Target, an anti-anti-sigma regulatory factor from Legionellaceae: MSISVKYFDNNILIKISGAFNTVTSLHAQPIFNELTEHIDRNIIIDLSKATRIDTSGIGALVFLFKRLRMAGYALELIGLHGQPLRKLKSLGLNQTMLIHPIV

Starting nanobody (VHH): QVQLQESGGGSVQAGGSLKLSCAASGRILGVLLMGWFRQAPGQDREFVATISYFGSTHYADSVKGRFTISRDNAKNTGYLQMNSLKPEDTAVYYCAALVLGGSRFRVAYTYWGQGTQVTVSS

The site lay mainly on the target's strands and adjoining loops. It combined hydrophobic residues (F8, L13, I44, I78) with polar and charged ones (K6, K15, D46, K49, E76). All structures and outcomes below were computed, and none was measured. Residues are numbered sequentially along each chain, without an antibody numbering scheme. Every replacement was made in the binder and compared with the incumbent, the best design up to that point.

## Trial 1: S52H

S52H was a far poorer predicted binder. The CDR2 serine had donated a hydrogen bond to target D46, whereas the histidine variant could not be placed on the target with confidence. A bulky, rigid ring may not have fitted beside the carboxylate.

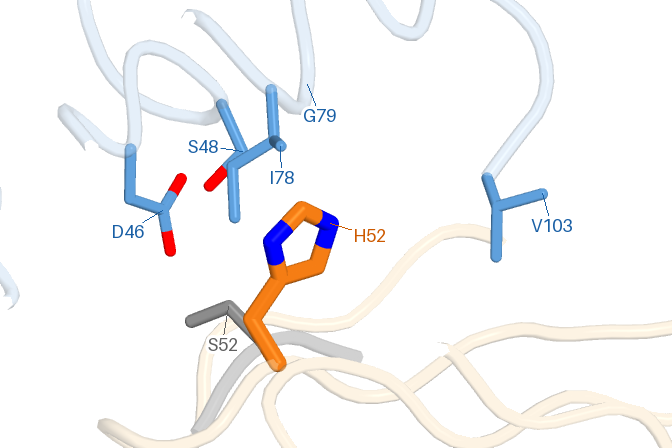
S52H near target D46 and S48, with the old side chain gray, the new one orange and target residues blue. Throughout, dashed lines are the polar contacts of just the one model drawn; the text goes by what most predictions agree on, which may be fewer bonds.

## Trial 2: L100H/V107N

With L100H/V107N, the modelled interaction became much weaker. In CDR3, L100 had rested on target F8 and N11, and V107 on target N42, I44 and E76. No reliable complex emerged. Polar groups probably suited these hydrophobic contacts badly, although neither replacement could be blamed individually.

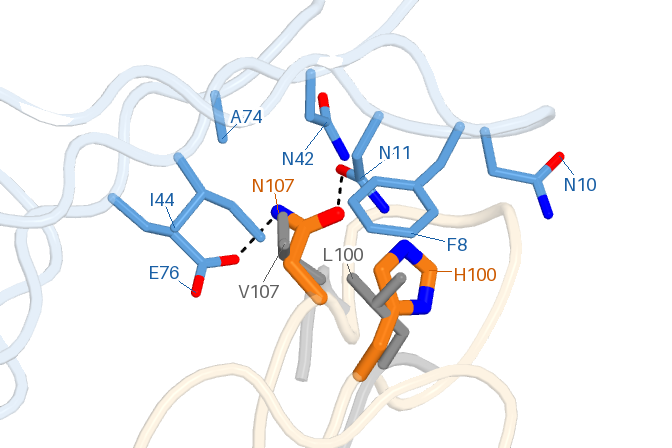
L100H/V107N with target F8, N11, N42, I44 and E76.

## Trial 3: L98I/V107I

L98I/V107I gave a better predicted binder and became the incumbent. In CDR3, I98 stayed against target I78 but lost the leucine's contact with target H100. I107 kept the valine's partners, and its backbone, like that of binder A108, now hydrogen-bonded to target E76. Binder S56 gained a hydrogen bond to target K15 and binder R106 reached target L98, while binder L33 left I78. CDR3 may have settled more snugly, but this trial could not divide the credit.

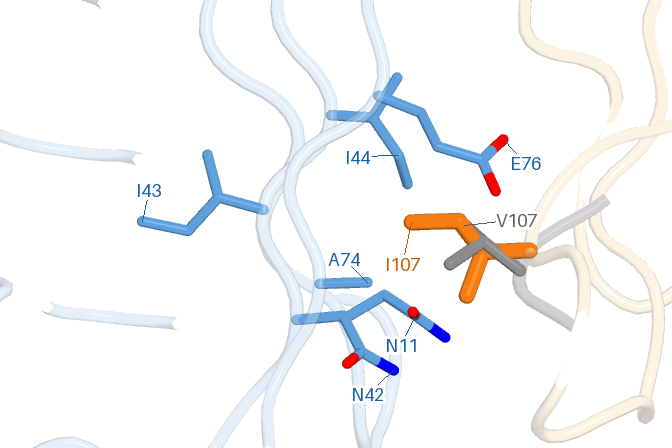
V107I with target N42, I44 and E76.

## Trial 4: F54M

F54M greatly weakened the modelled interaction. The CDR2 phenylalanine had lain across target S4, V5, K6, L13 and K15; with methionine, the binding mode was uncertain. A flexible chain was presumably a poor substitute for a flat ring on this strand surface.

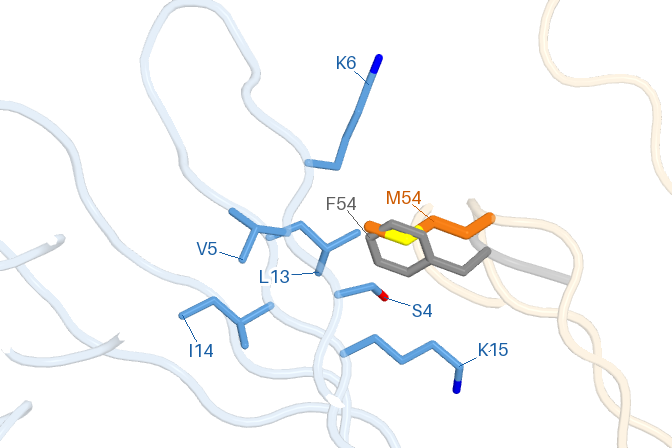
F54M with target S4, V5, K6, L13 and K15.

## Trial 5: S56W

S56W made a much poorer predicted binder. The CDR2 serine had hydrogen-bonded to target K15 and touched K49, and the variant had no dependable placement. The large indole may have crowded these lysines while removing their polar partner.

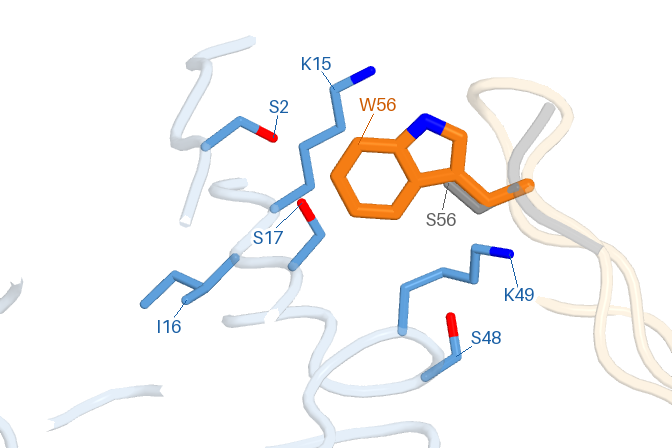
S56W with target K15 and K49.

## Trial 6: L100V

The modelled interaction weakened with L100V. Valine retained the contact with target F8 but no longer reached N11, suggesting that this CDR3 position needed leucine's length as well as its hydrophobicity.

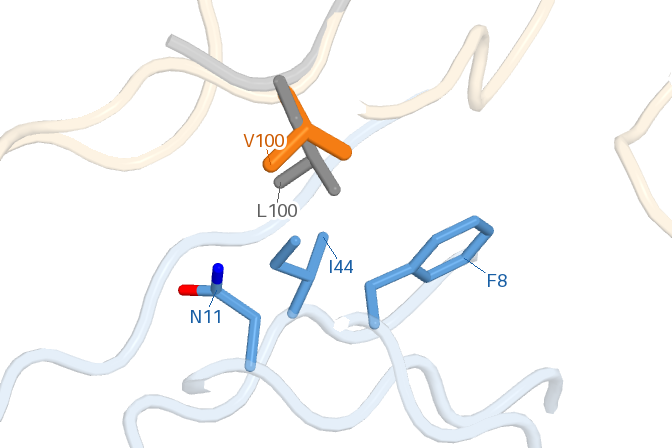
L100V with target F8, N11 and I44.

## Trial 7: L32F

L32F was a far poorer predicted binder. In the incumbent, this CDR1 leucine nestled among target F8, L13, I44 and I78. The variant yielded no trustworthy complex, perhaps because the ring was too large for that hydrophobic patch.

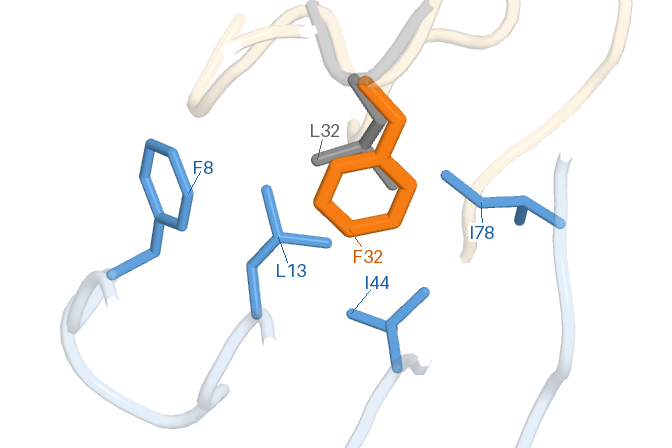
L32F, laid onto the earlier design's pose, with target F8, L13, I44 and I78.

## Trial 8: I107V

Restoring valine through I107V weakened the modelled interaction. Contacts with target N42, I44 and E76 persisted, as did the backbone hydrogen bond, so they did not explain the loss. Isoleucine's extra carbon may have filled the space better. The reversal supported a contribution from V107I in trial 3, leaving that of L98I unresolved.

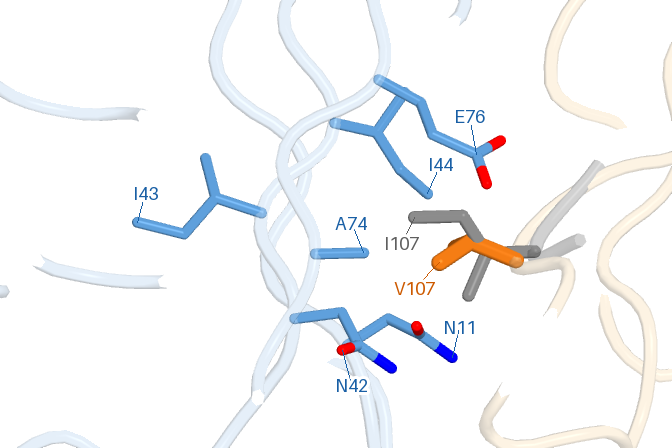
I107V with target N42, I44 and E76.

## Trial 9: A108V

A108V left the modelled interaction essentially unchanged and was not retained. This CDR3 position stayed against target H100 and gained contact with I44, but lost its backbone hydrogen bond to E76. Binder S56 drew against target K15, while binder R106 left target L98. Gains and losses may have cancelled.

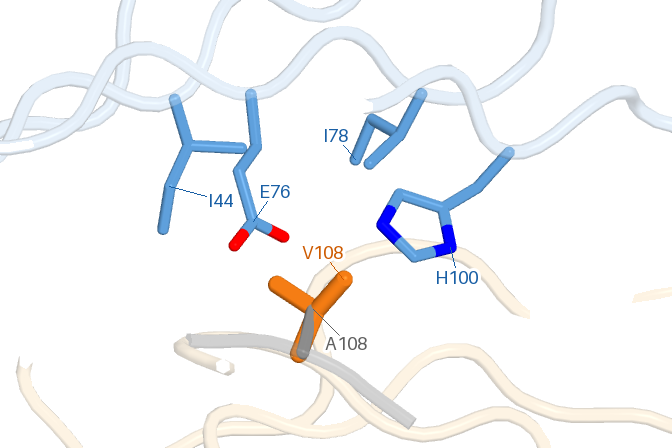
A108V with target I44, E76 and H100.

## Trial 10: R106L

R106L produced a poorer predicted binder. The CDR3 arginine had leaned on target L98, whereas leucine only grazed target E76. Arginine's reach seemed more useful here than added hydrophobicity.

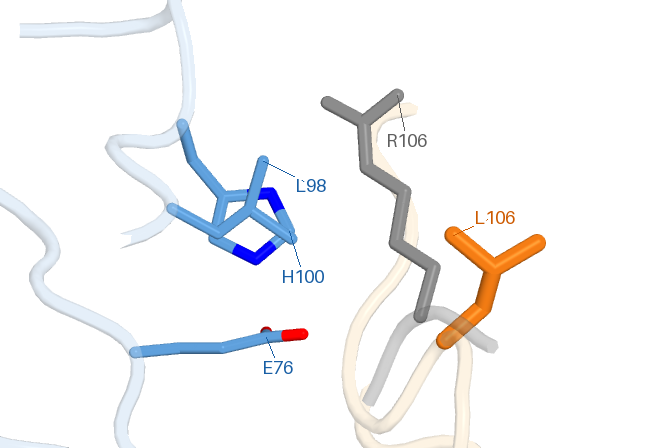
R106L with target E76, L98 and H100.

## Trial 11: F54L

Under F54L, the modelled interaction grew much weaker. The ring's broad contact with target S4, V5, K6, L13 and K15 gave way to an uncertain binding mode. As with methionine, hydrophobicity alone appeared insufficient.

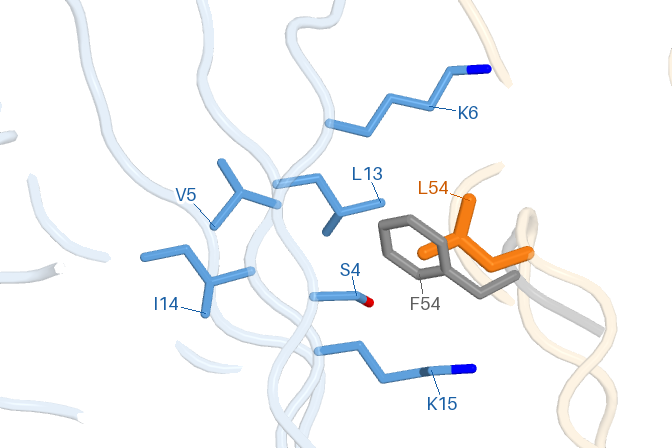
F54L with target S4, V5, K6, L13 and K15.

## Trial 12: H58N

H58N strengthened the modelled interaction and was carried forward. The CDR2 histidine had rested on target H81; asparagine instead hydrogen-bonded to target K49 and the backbone of S48. Binder L33 also gained contact with S48, and binder S56 with K15. A compact amide, able to donate and accept hydrogen bonds, apparently suited this polar loop.

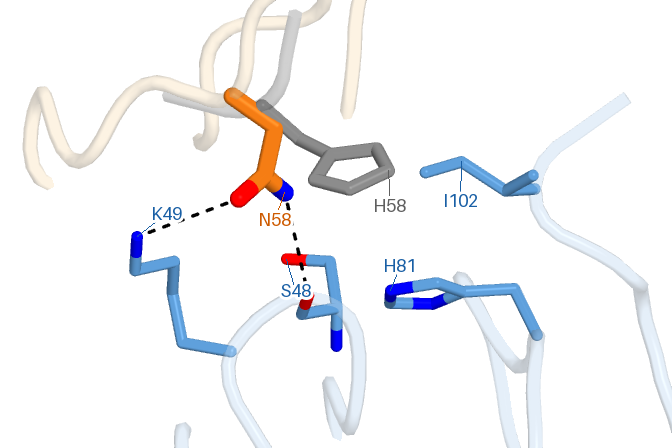
H58N with target S48, K49 and H81.

## Trial 13: S56D

S56D was a better predicted binder and took over as the incumbent. Aspartate remained against target K15 and K49, exchanging the serine's hydrogen bond to K15 for a salt bridge. Charge complementarity probably outweighed the contacts lost between binder L32 and target L13, and between binder L33 and target S48.

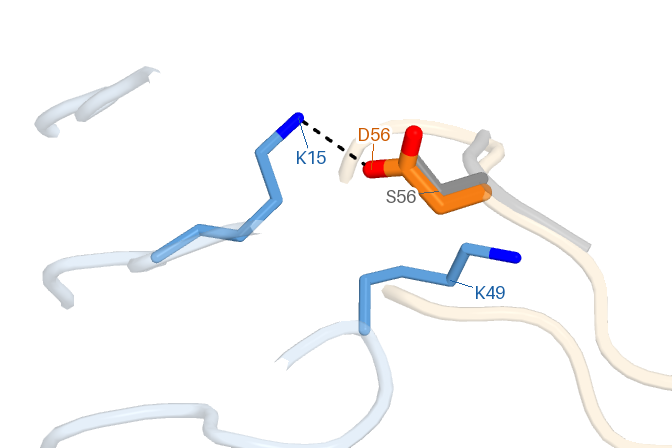
S56D with target K15 and K49.

## Trial 14: G30A

G30A was about as good a predicted binder as the incumbent, which stayed in place. The CDR1 glycine had scarcely reached target F8. Alanine's methyl group met that ring, but binder L32 lost contact with it, so one contact may simply have displaced another.

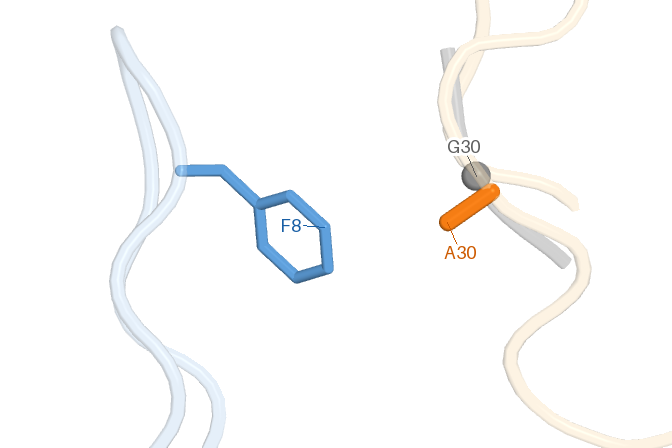
G30A beside target F8.

## Trial 15: F54L

Repeated on the incumbent that now carried N58 and D56, F54L again gave a far poorer predicted binder. This time the complex could be interpreted: leucine touched only target K6, losing S4, V5, L13 and K15. Binder Y53 also lost target L13 and binder L100 lost target N11, although binder I98 gained target H100. The ring thus seemed to support contacts beyond its own.

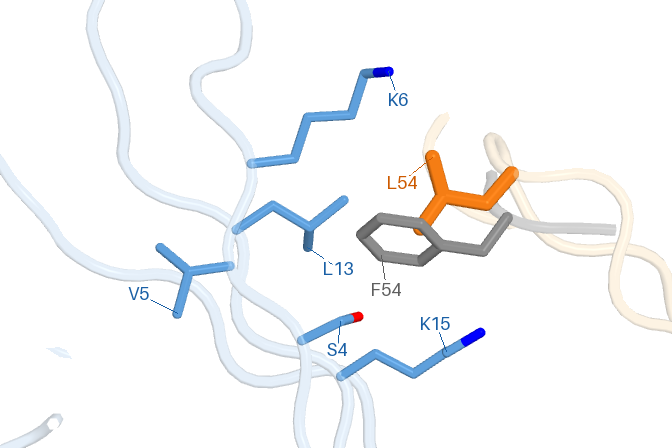
F54L with target S4, V5, K6, L13 and K15.

## Trial 16: S52N

With S52N, the modelled interaction became stronger, and the replacement was kept. By this stage the serine made only marginal contact with target D46 and S48. Asparagine restored the hydrogen bond to D46, while binder F54 lost contact with target V5. The amide plausibly offered more reach than serine without the bulk of histidine.

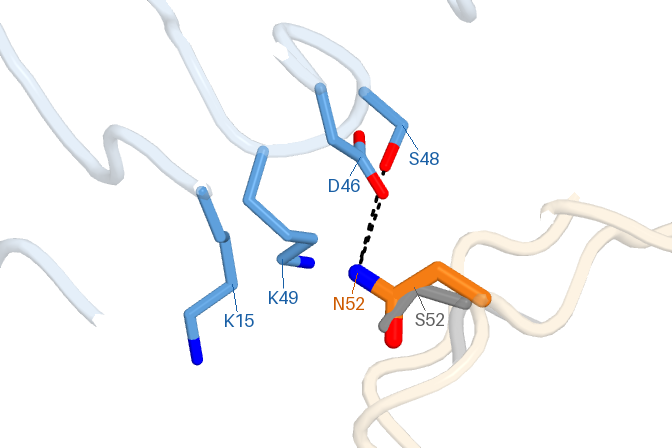
S52N with target K15, D46, S48 and K49.

## Resulting design

The best design, S52N/S56D/H58N/L98I/V107I, was a far better predicted binder than the starting nanobody, with a confidently modelled interface.

Final sequence: QVQLQESGGGSVQAGGSLKLSCAASGRILGVLLMGWFRQAPGQDREFVATINYFGDTNYADSVKGRFTISRDNAKNTGYLQMNSLKPEDTAVYYCAAIVLGGSRFRIAYTYWGQGTQVTVSS

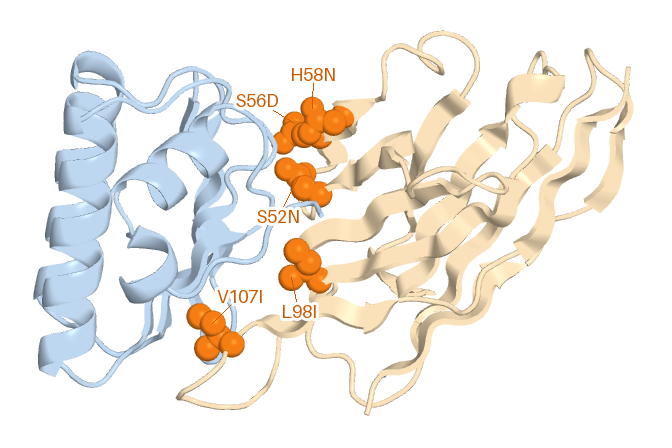
The final complex, with the target pale blue, the binder pale orange and side chains that differ from the start as orange spheres.

## What the target favored

The predictions favored closely fitted nonpolar side chains on the strands: binder L32 against target F8, I44 and I78, binder L100 against target F8 and N11, and binder I107 over target I44. Binder F54 appeared to need its aromatic ring to span target S4, K6, L13 and K15. Binder Y53 and I98 also contacted this face, but neither was tested alone. Along the side of the interface, binder R106 reached target L98, and the CDR3 backbone bonded to target E76.

At the polar part of the site, the predictions favored compact partners in CDR2: binder N52 for target D46, acidic D56 for target K15, and N58 for target S48 and K49.

They disfavored bulky rings at binder positions 32, 52 and 56, methionine or leucine at 54, shorter side chains at 100, 106 and 107, and polar residues introduced together at 100 and 107. Extra nonpolar bulk at 30 or 108 traded one contact for another and brought no predicted gain.